A nanobody against the helices of a syntaxin-22-like protein

The starting design is a 116-residue nanobody that lies across a largely helical surface of a syntaxin-22-like protein from Petrosaviidae. All structures here are models, and every gain, loss or tie in binding is calculated, not measured.

Target sequence: MSFQDLQSGGGGGGGGGGGGRRDPSQELASGIFRITTAVNTFQRLVNTIGTPKDTPDLRERLHKTRQHIGQLVKDTSAKLKQESENNQNTKVSVSKKIADAKLLKDFEAILKEFQKAQRLAAERETAYAPLENKE

Starting nanobody: EVQLVESGGGLVQAGGSLRLSCAASGSIDFIFEMGWYRQAPGKQRVVVASIIGRSFIDYSNSVKGRFTISRDNAKNTVYLQMNSLKPEDTAVYYCWLRTGLRTNYWGQGTQVTVSS

Predicted starting complex, target first:
């Protein structure tokens, strides 16, 4: 699954030598990947609450992962705000506009998954205490 | 193609409250993010609060605990409840939304004046 604009925008002459242009699509895709990875980890930790592996160490990992995801979202959103302000009038092809819109929808989708996981975490944290307080 | 209409600004005494609202209309397929910026006299426009989806919210430090952003996606409307207002909050407040990586829309702004 390739972005046609990455090929056309990345043409060798102008961009390769000293171009500091960061493609907002690449920044967003990288951010979504990191967030998705962390949300997957968070979901596994949430599903471990209430099992024999539900220890204080697991609860600490859960809290740190939640904080990490929050920071990743803030960092990604801040970069999008900066790039939007700097590049608002940049013309792009129709296919790149469609691909960029898909990336934003993917970002919103992973944030919804994170919200769902957080609600489940709160529910399970209320229902269960960690099992290995003596270790 | 997208129009933003702000309302709710005005003059208020320090310690008072105002509620801003902003409705988006026009050809709108998808609104990723909505928010509020403000511009005080002689200063640059800065973010006050933003919201992605229904509840992924970011506030500037100067307004945390006093301002609350919310969003009604069915009406394409964003709100800013401003409590415990200070003279430092005096600014033109702009509604803003993002529909693409390079596609933003700005409202015309609404004046908020907080007298001491």

Numbering runs sequentially along each chain, with no antibody scheme. In CDR1, the nanobody's F30 and F32 rest against the target's L104 and E108, and its E33 forms a salt bridge with the target's K81. In CDR2, I52 and F56 meet the target's L111. In CDR3, R98 and N104 hydrogen-bond to the target's S84, while L101 and R102 reach the target's P24 and D100. Substitutions are always in the nanobody, and each mutant is made from and compared with the incumbent, the best design so far.

The CDR1 mutant E33L is predicted to bind more weakly. Glutamate pairs with the target's K81, whereas leucine only grazes that lysine and its neighbour L80. The pose shifts, and the nanobody's F32 and R98 each lose some packing. A greasy side chain appears to be a poor exchange for a complementary charge, and the starting design stays.

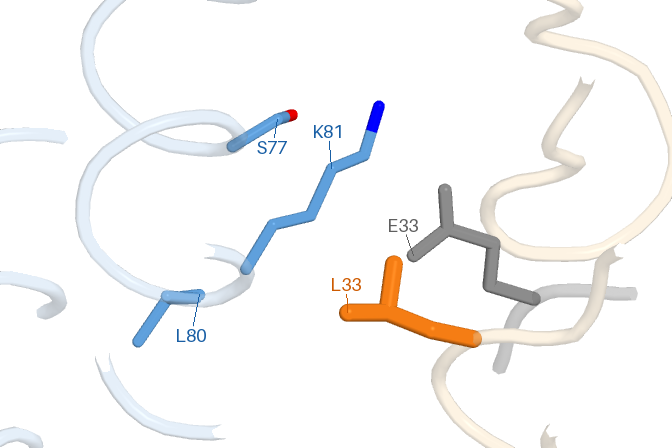
E33L beside the target's S77, L80 and K81, with the old side chain gray, the new one orange and target residues blue. Each close-up shows one of several predicted models, with close polar atoms joined by dashes; a bond that most other predictions lack is treated as absent in the text.

With L101I in CDR3, the modelled interaction gets stronger. Leucine packs against the target's P24, S25 and D100; isoleucine keeps these and adds L28, L80 and L104. The two side chains are isomers, so the gain probably comes from shape, with branching nearer the backbone fitting this cluster of leucines better. L101I is carried forward.

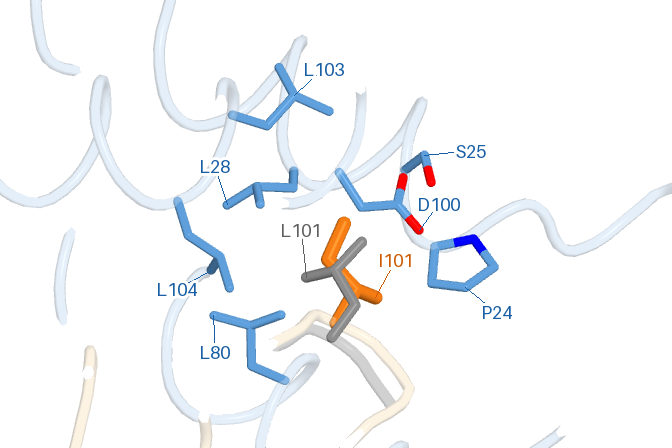
L101I among the target's P24, S25, L28, L80, D100 and L104.

Combining I52M in CDR2 with R102I in CDR3 makes the modelled interface deteriorate sharply, and no reliable pose emerges. In the incumbent, I52 touches the target's L111, and R102 forms salt bridges with the target's D23 and D100. Isoleucine cannot supply that charge, a plausible cause, but the methionine may also contribute. Neither is kept.

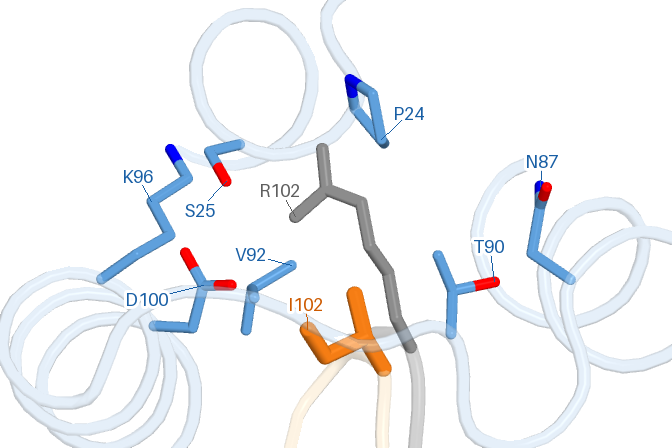
R102I near the target's P24, T90, K96 and D100, with the mutant laid onto the incumbent's pose.

A mutant carrying F30L in CDR1 and G100Y in CDR3 is predicted to bind much more weakly. F30 lies against the target's L104, K105 and E108, but leucine finds no stable contact. Tyrosine, replacing a glycine that hardly meets the target, takes over that patch and hydrogen-bonds to E108. The pose shifts, however, and the nanobody's W96 and R98 let go of the target's S84. New local contacts can accompany a poorer fit overall, and the pair is dropped.

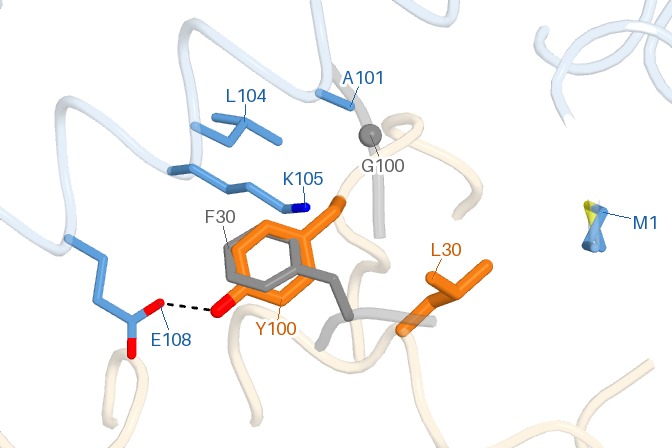
G100Y and F30L with the target's A101, L104, K105 and E108.

F32L and I52V together leave the modelled interaction far weaker. The ring of F32 spans the target's L80, L104, F107 and E108, of which leucine retains only L104 and F107. Valine at 52 trades the target's L111 for V73 and F107, and the nanobody's I101 loses the target's L80. Shrinking both side chains probably underfills this hydrophobic surface, though their shares cannot be separated. The incumbent stands.

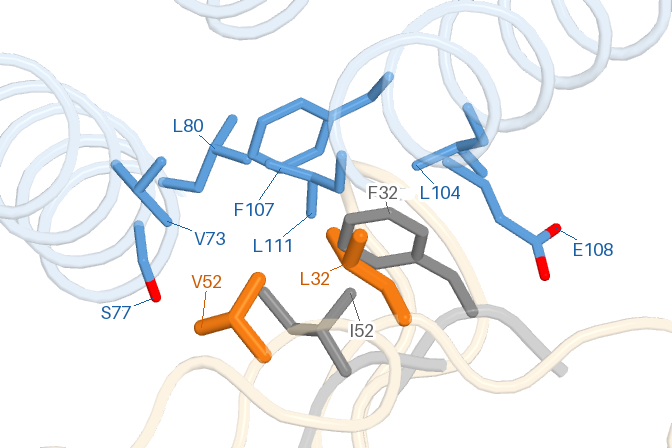
F32L and I52V against the target's V73, L80, L104, F107 and L111.

The modelled interface deteriorates greatly with G100I and R102N, both in CDR3, and the complex has no dependable arrangement. Isoleucine adds bulk where glycine skims the target's L104, while neutral asparagine cannot reproduce the arginine's salt bridges to the target's D23 and D100. Either change could be responsible, and both are discarded.

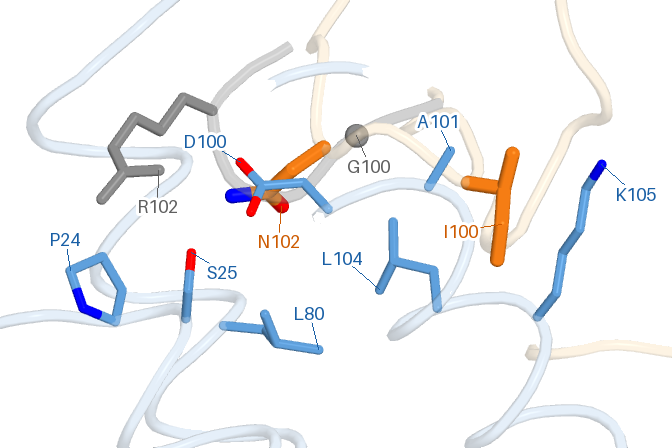
R102N and G100I near the target's P24, D100 and L104, with the mutant laid onto the incumbent's pose.

N104S, further along CDR3, leaves predicted binding about the same. Serine gives up asparagine's packing on the target's S84 but preserves the hydrogen bond to it, along with a backbone hydrogen bond to the target's N89. A smaller polar group seems sufficient. With nothing gained, the incumbent keeps asparagine.

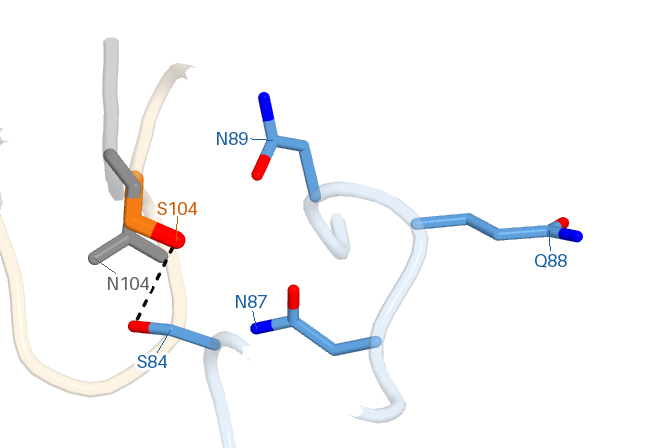
N104S beside the target's S84, Q88 and N89.

The pairing of F56W in CDR2 with T103I in CDR3 is predicted to bind more tightly. In the incumbent, F56 packs only on the target's V73, while the broader tryptophan ring also covers L111, F114 and Q115. Threonine at 103 brushes the target's N89, whereas isoleucine leans on K97. The wider nonpolar coverage by tryptophan is an attractive explanation, although this mutant does not isolate it. Both substitutions enter the incumbent.

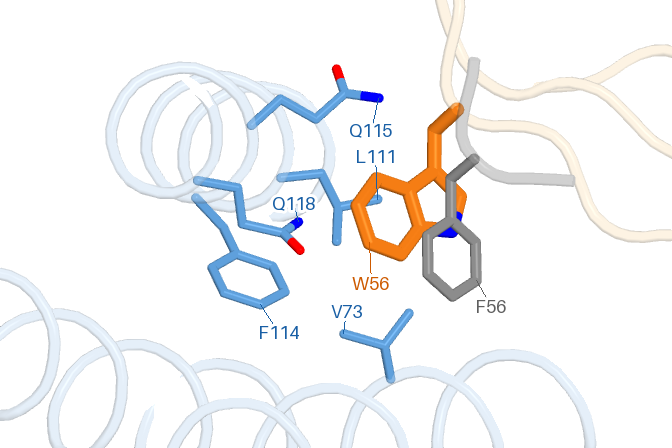
F56W with the target's V73, L111, F114 and Q115.

With G100E alone, the modelled interaction becomes much weaker, and no credible pose is found. Glycine makes almost no contact, so lost packing cannot explain this. Since mutants bearing tyrosine, isoleucine and glutamate here all fare badly, CDR3 may need glycine's small size or its backbone freedom. Glycine stays.

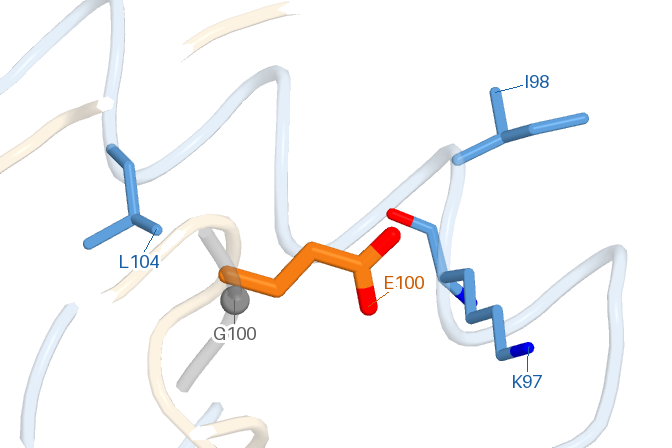
G100E near the target's K97, I98 and L104, with the mutant laid onto the incumbent's pose.

When F30Y in CDR1 joins S55W in CDR2, the modelled interface improves. Tyrosine preserves phenylalanine's packing on the target's L104 and K105 and adds a hydrogen bond to E108. Tryptophan gives up serine's hydrogen bonds to the target's Q115, but lies along E108, L111, K112 and Q115 and also hydrogen-bonds to E108. The neighbouring W56 exchanges the target's Q115 for G70. Each new residue offers a ring with a polar donor, which plausibly suits a surface mixing leucines with long charged side chains. The two are adopted together.

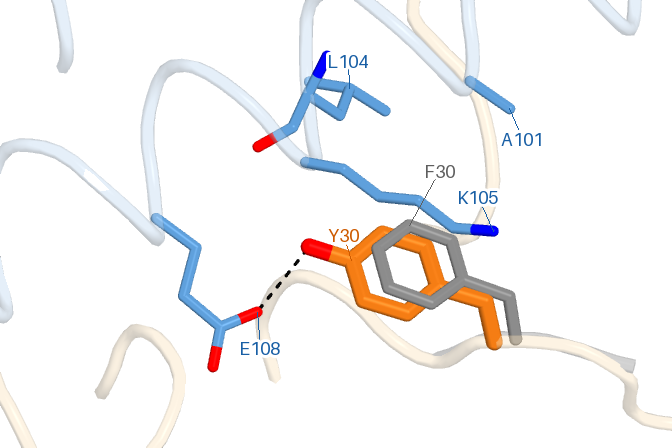
F30Y against the target's L104, K105 and E108.

The CDR2 substitution G53E is predicted to weaken binding greatly. Glycine sits just within reach of the target's E108, and glutamate manages only a glancing touch on Q115. The nanobody's W55 loses its hydrogen bond to the target's E108, and its N104 loses the one to the target's N89. Crowding of the loop or repulsion from E108 could be the cause, though the contacts establish neither. Glycine is retained.

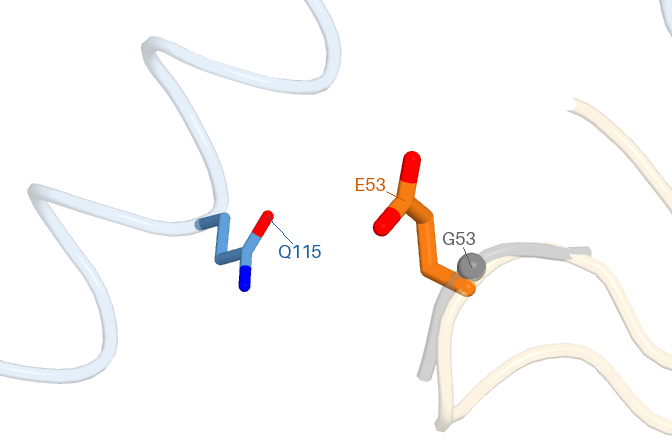
G53E near the target's Q115, with the incumbent laid onto the mutant's pose.

For W56L with N104S, the modelled interaction gets weaker. Leucine holds the target's V73 and L111 but lacks tryptophan's reach to G70. Serine this time keeps only the backbone hydrogen bond to the target's N89, and the nanobody's framework V47 leaves the target's K81. Because N104S alone made little difference earlier, the loss of the large ring is the likelier cause. The incumbent is unchanged.

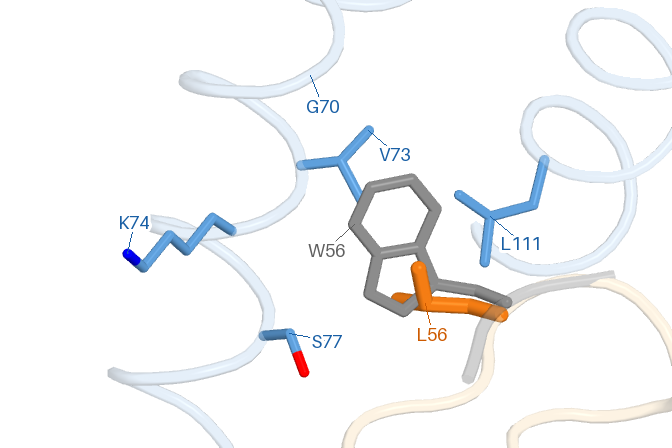
W56L with the target's G70, V73 and L111.

The mutant with E33Y in CDR1 and Y105Q in CDR3 is predicted to bind far more weakly and has no convincing pose. Y105 scarcely meets the target's N89, whereas E33 supplies the salt bridge to the target's K81. Removing that charge is the natural suspect, in keeping with E33L, but an effect of glutamine cannot be excluded. Both are set aside.

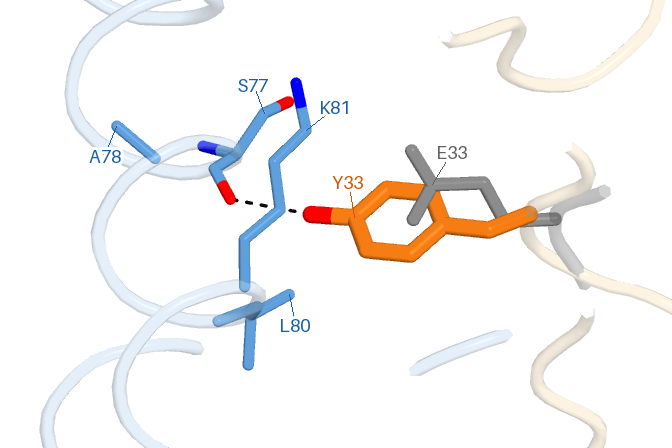
E33Y beside the target's S77, L80 and K81.

W55R makes the modelled interface deteriorate. Tryptophan's packing from the target's E108 to Q115 disappears, as does its hydrogen bond. Arginine forms no salt bridge with E108 and instead lies near the target's R119, a like charge. This single substitution supports a contribution from the ring at 55, although repulsion may add to the loss. Tryptophan remains.

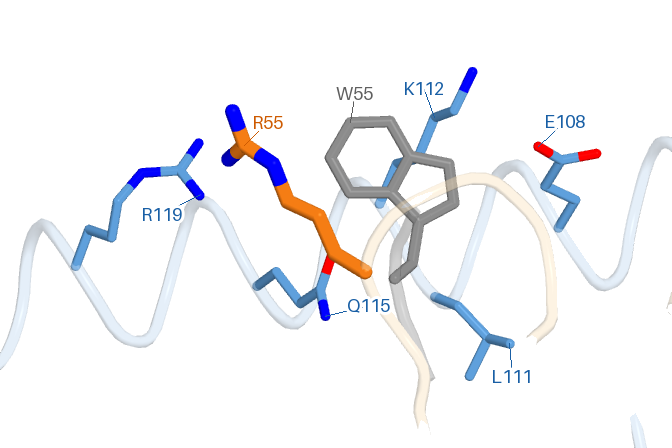
W55R among the target's E108, L111, K112, Q115 and R119.

Predicted binding holds roughly steady with I103N in CDR3. Asparagine abandons isoleucine's packing on the target's K97 and only skirts N89 and T90. The K97 contact therefore seems to be worth little, which points to F56W as the main source of the earlier joint gain. The incumbent keeps isoleucine.

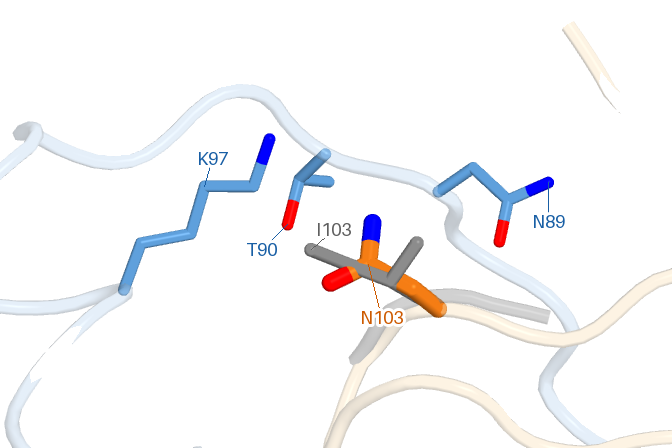
I103N near the target's N89, T90 and K97.

With F32I and Y105H, the nanobody is predicted to bind more weakly. Of the target's L80, L104, F107 and E108, all touched by F32, isoleucine reaches only L104. Histidine at 105 has no lasting contact, where tyrosine had very little. As in the F32L mutant, the nanobody's I101 loses the target's L80, suggesting that the ring also supports nearby packing, though neither mutant changes F32 alone. The pair is not kept.

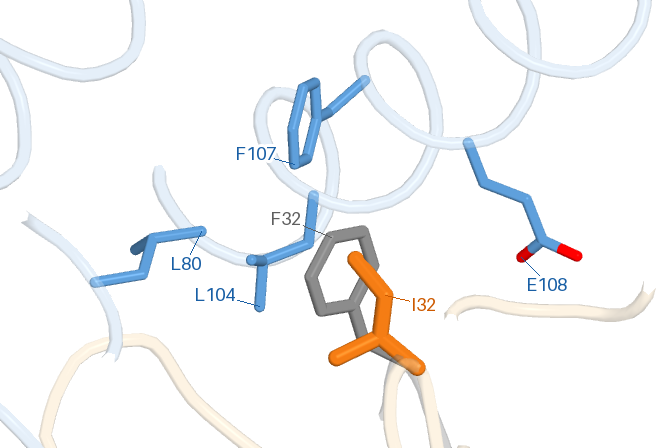
F32I against the target's L80, L104, F107 and E108.

I103L leaves the modelled interaction essentially unchanged. Leucine packs on the target's K97, as isoleucine does, and adds N89 with no evident benefit. Together with I103N, this suggests a tolerant position at the edge of the interface. The incumbent again stays.

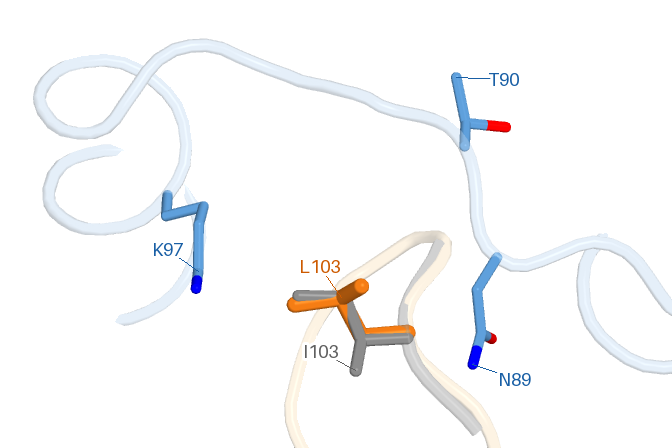
I103L near the target's N89, T90 and K97.

The best design overall carries F30Y, S55W, F56W, L101I and T103I. Its interface is modelled with confidence, and it is predicted to bind far more tightly than the starting nanobody.

Final nanobody: EVQLVESGGGLVQAGGSLRLSCAASGSIDYIFEMGWYRQAPGKQRVVVASIIGRWWIDYSNSVKGRFTISRDNAKNTVYLQMNSLKPEDTAVYYCWLRTGIRINYWGQGTQVTVSS

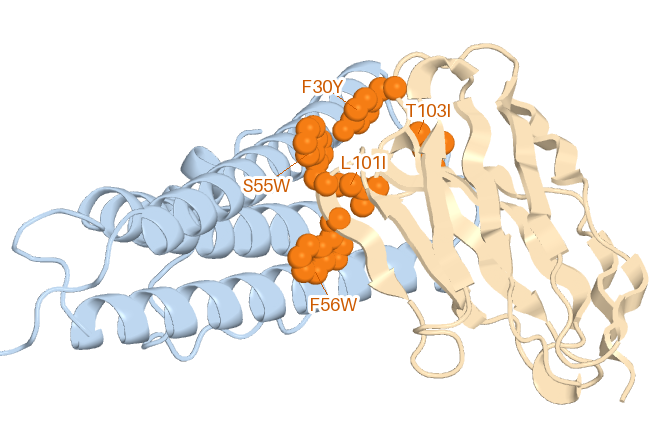
The whole final complex, with the target pale blue, the nanobody pale orange and side chains that differ from the start as orange spheres.

Against this target, the predictions favor broad, well-fitted coverage of the hydrophobic helical surface. That means isoleucine at nanobody position 101 among the target's L28, L80 and L104, and tryptophans at 55 and 56 around the target's L111. On evidence from paired substitutions, they also favor phenylalanine at 32 against the target's F107 and tyrosine at 30, whose hydroxyl can reach the target's E108.

Around this core, they favor keeping complementary charges: the nanobody's E33 for the target's K81 and, less certainly, its R102 for the target's D23 and D100. The nanobody's R98 holds the target's L80 and S84 in the final model but was never varied. Position 103 tolerates polar and aliphatic side chains, and 104 accepts serine in place of asparagine. The changes to avoid are removing those salt bridges, replacing the aromatic rings of the core with aliphatic side chains, placing arginine at 55, and putting bulky or acidic residues in place of the glycines at 53 and 100, which appear to matter despite making almost no contact.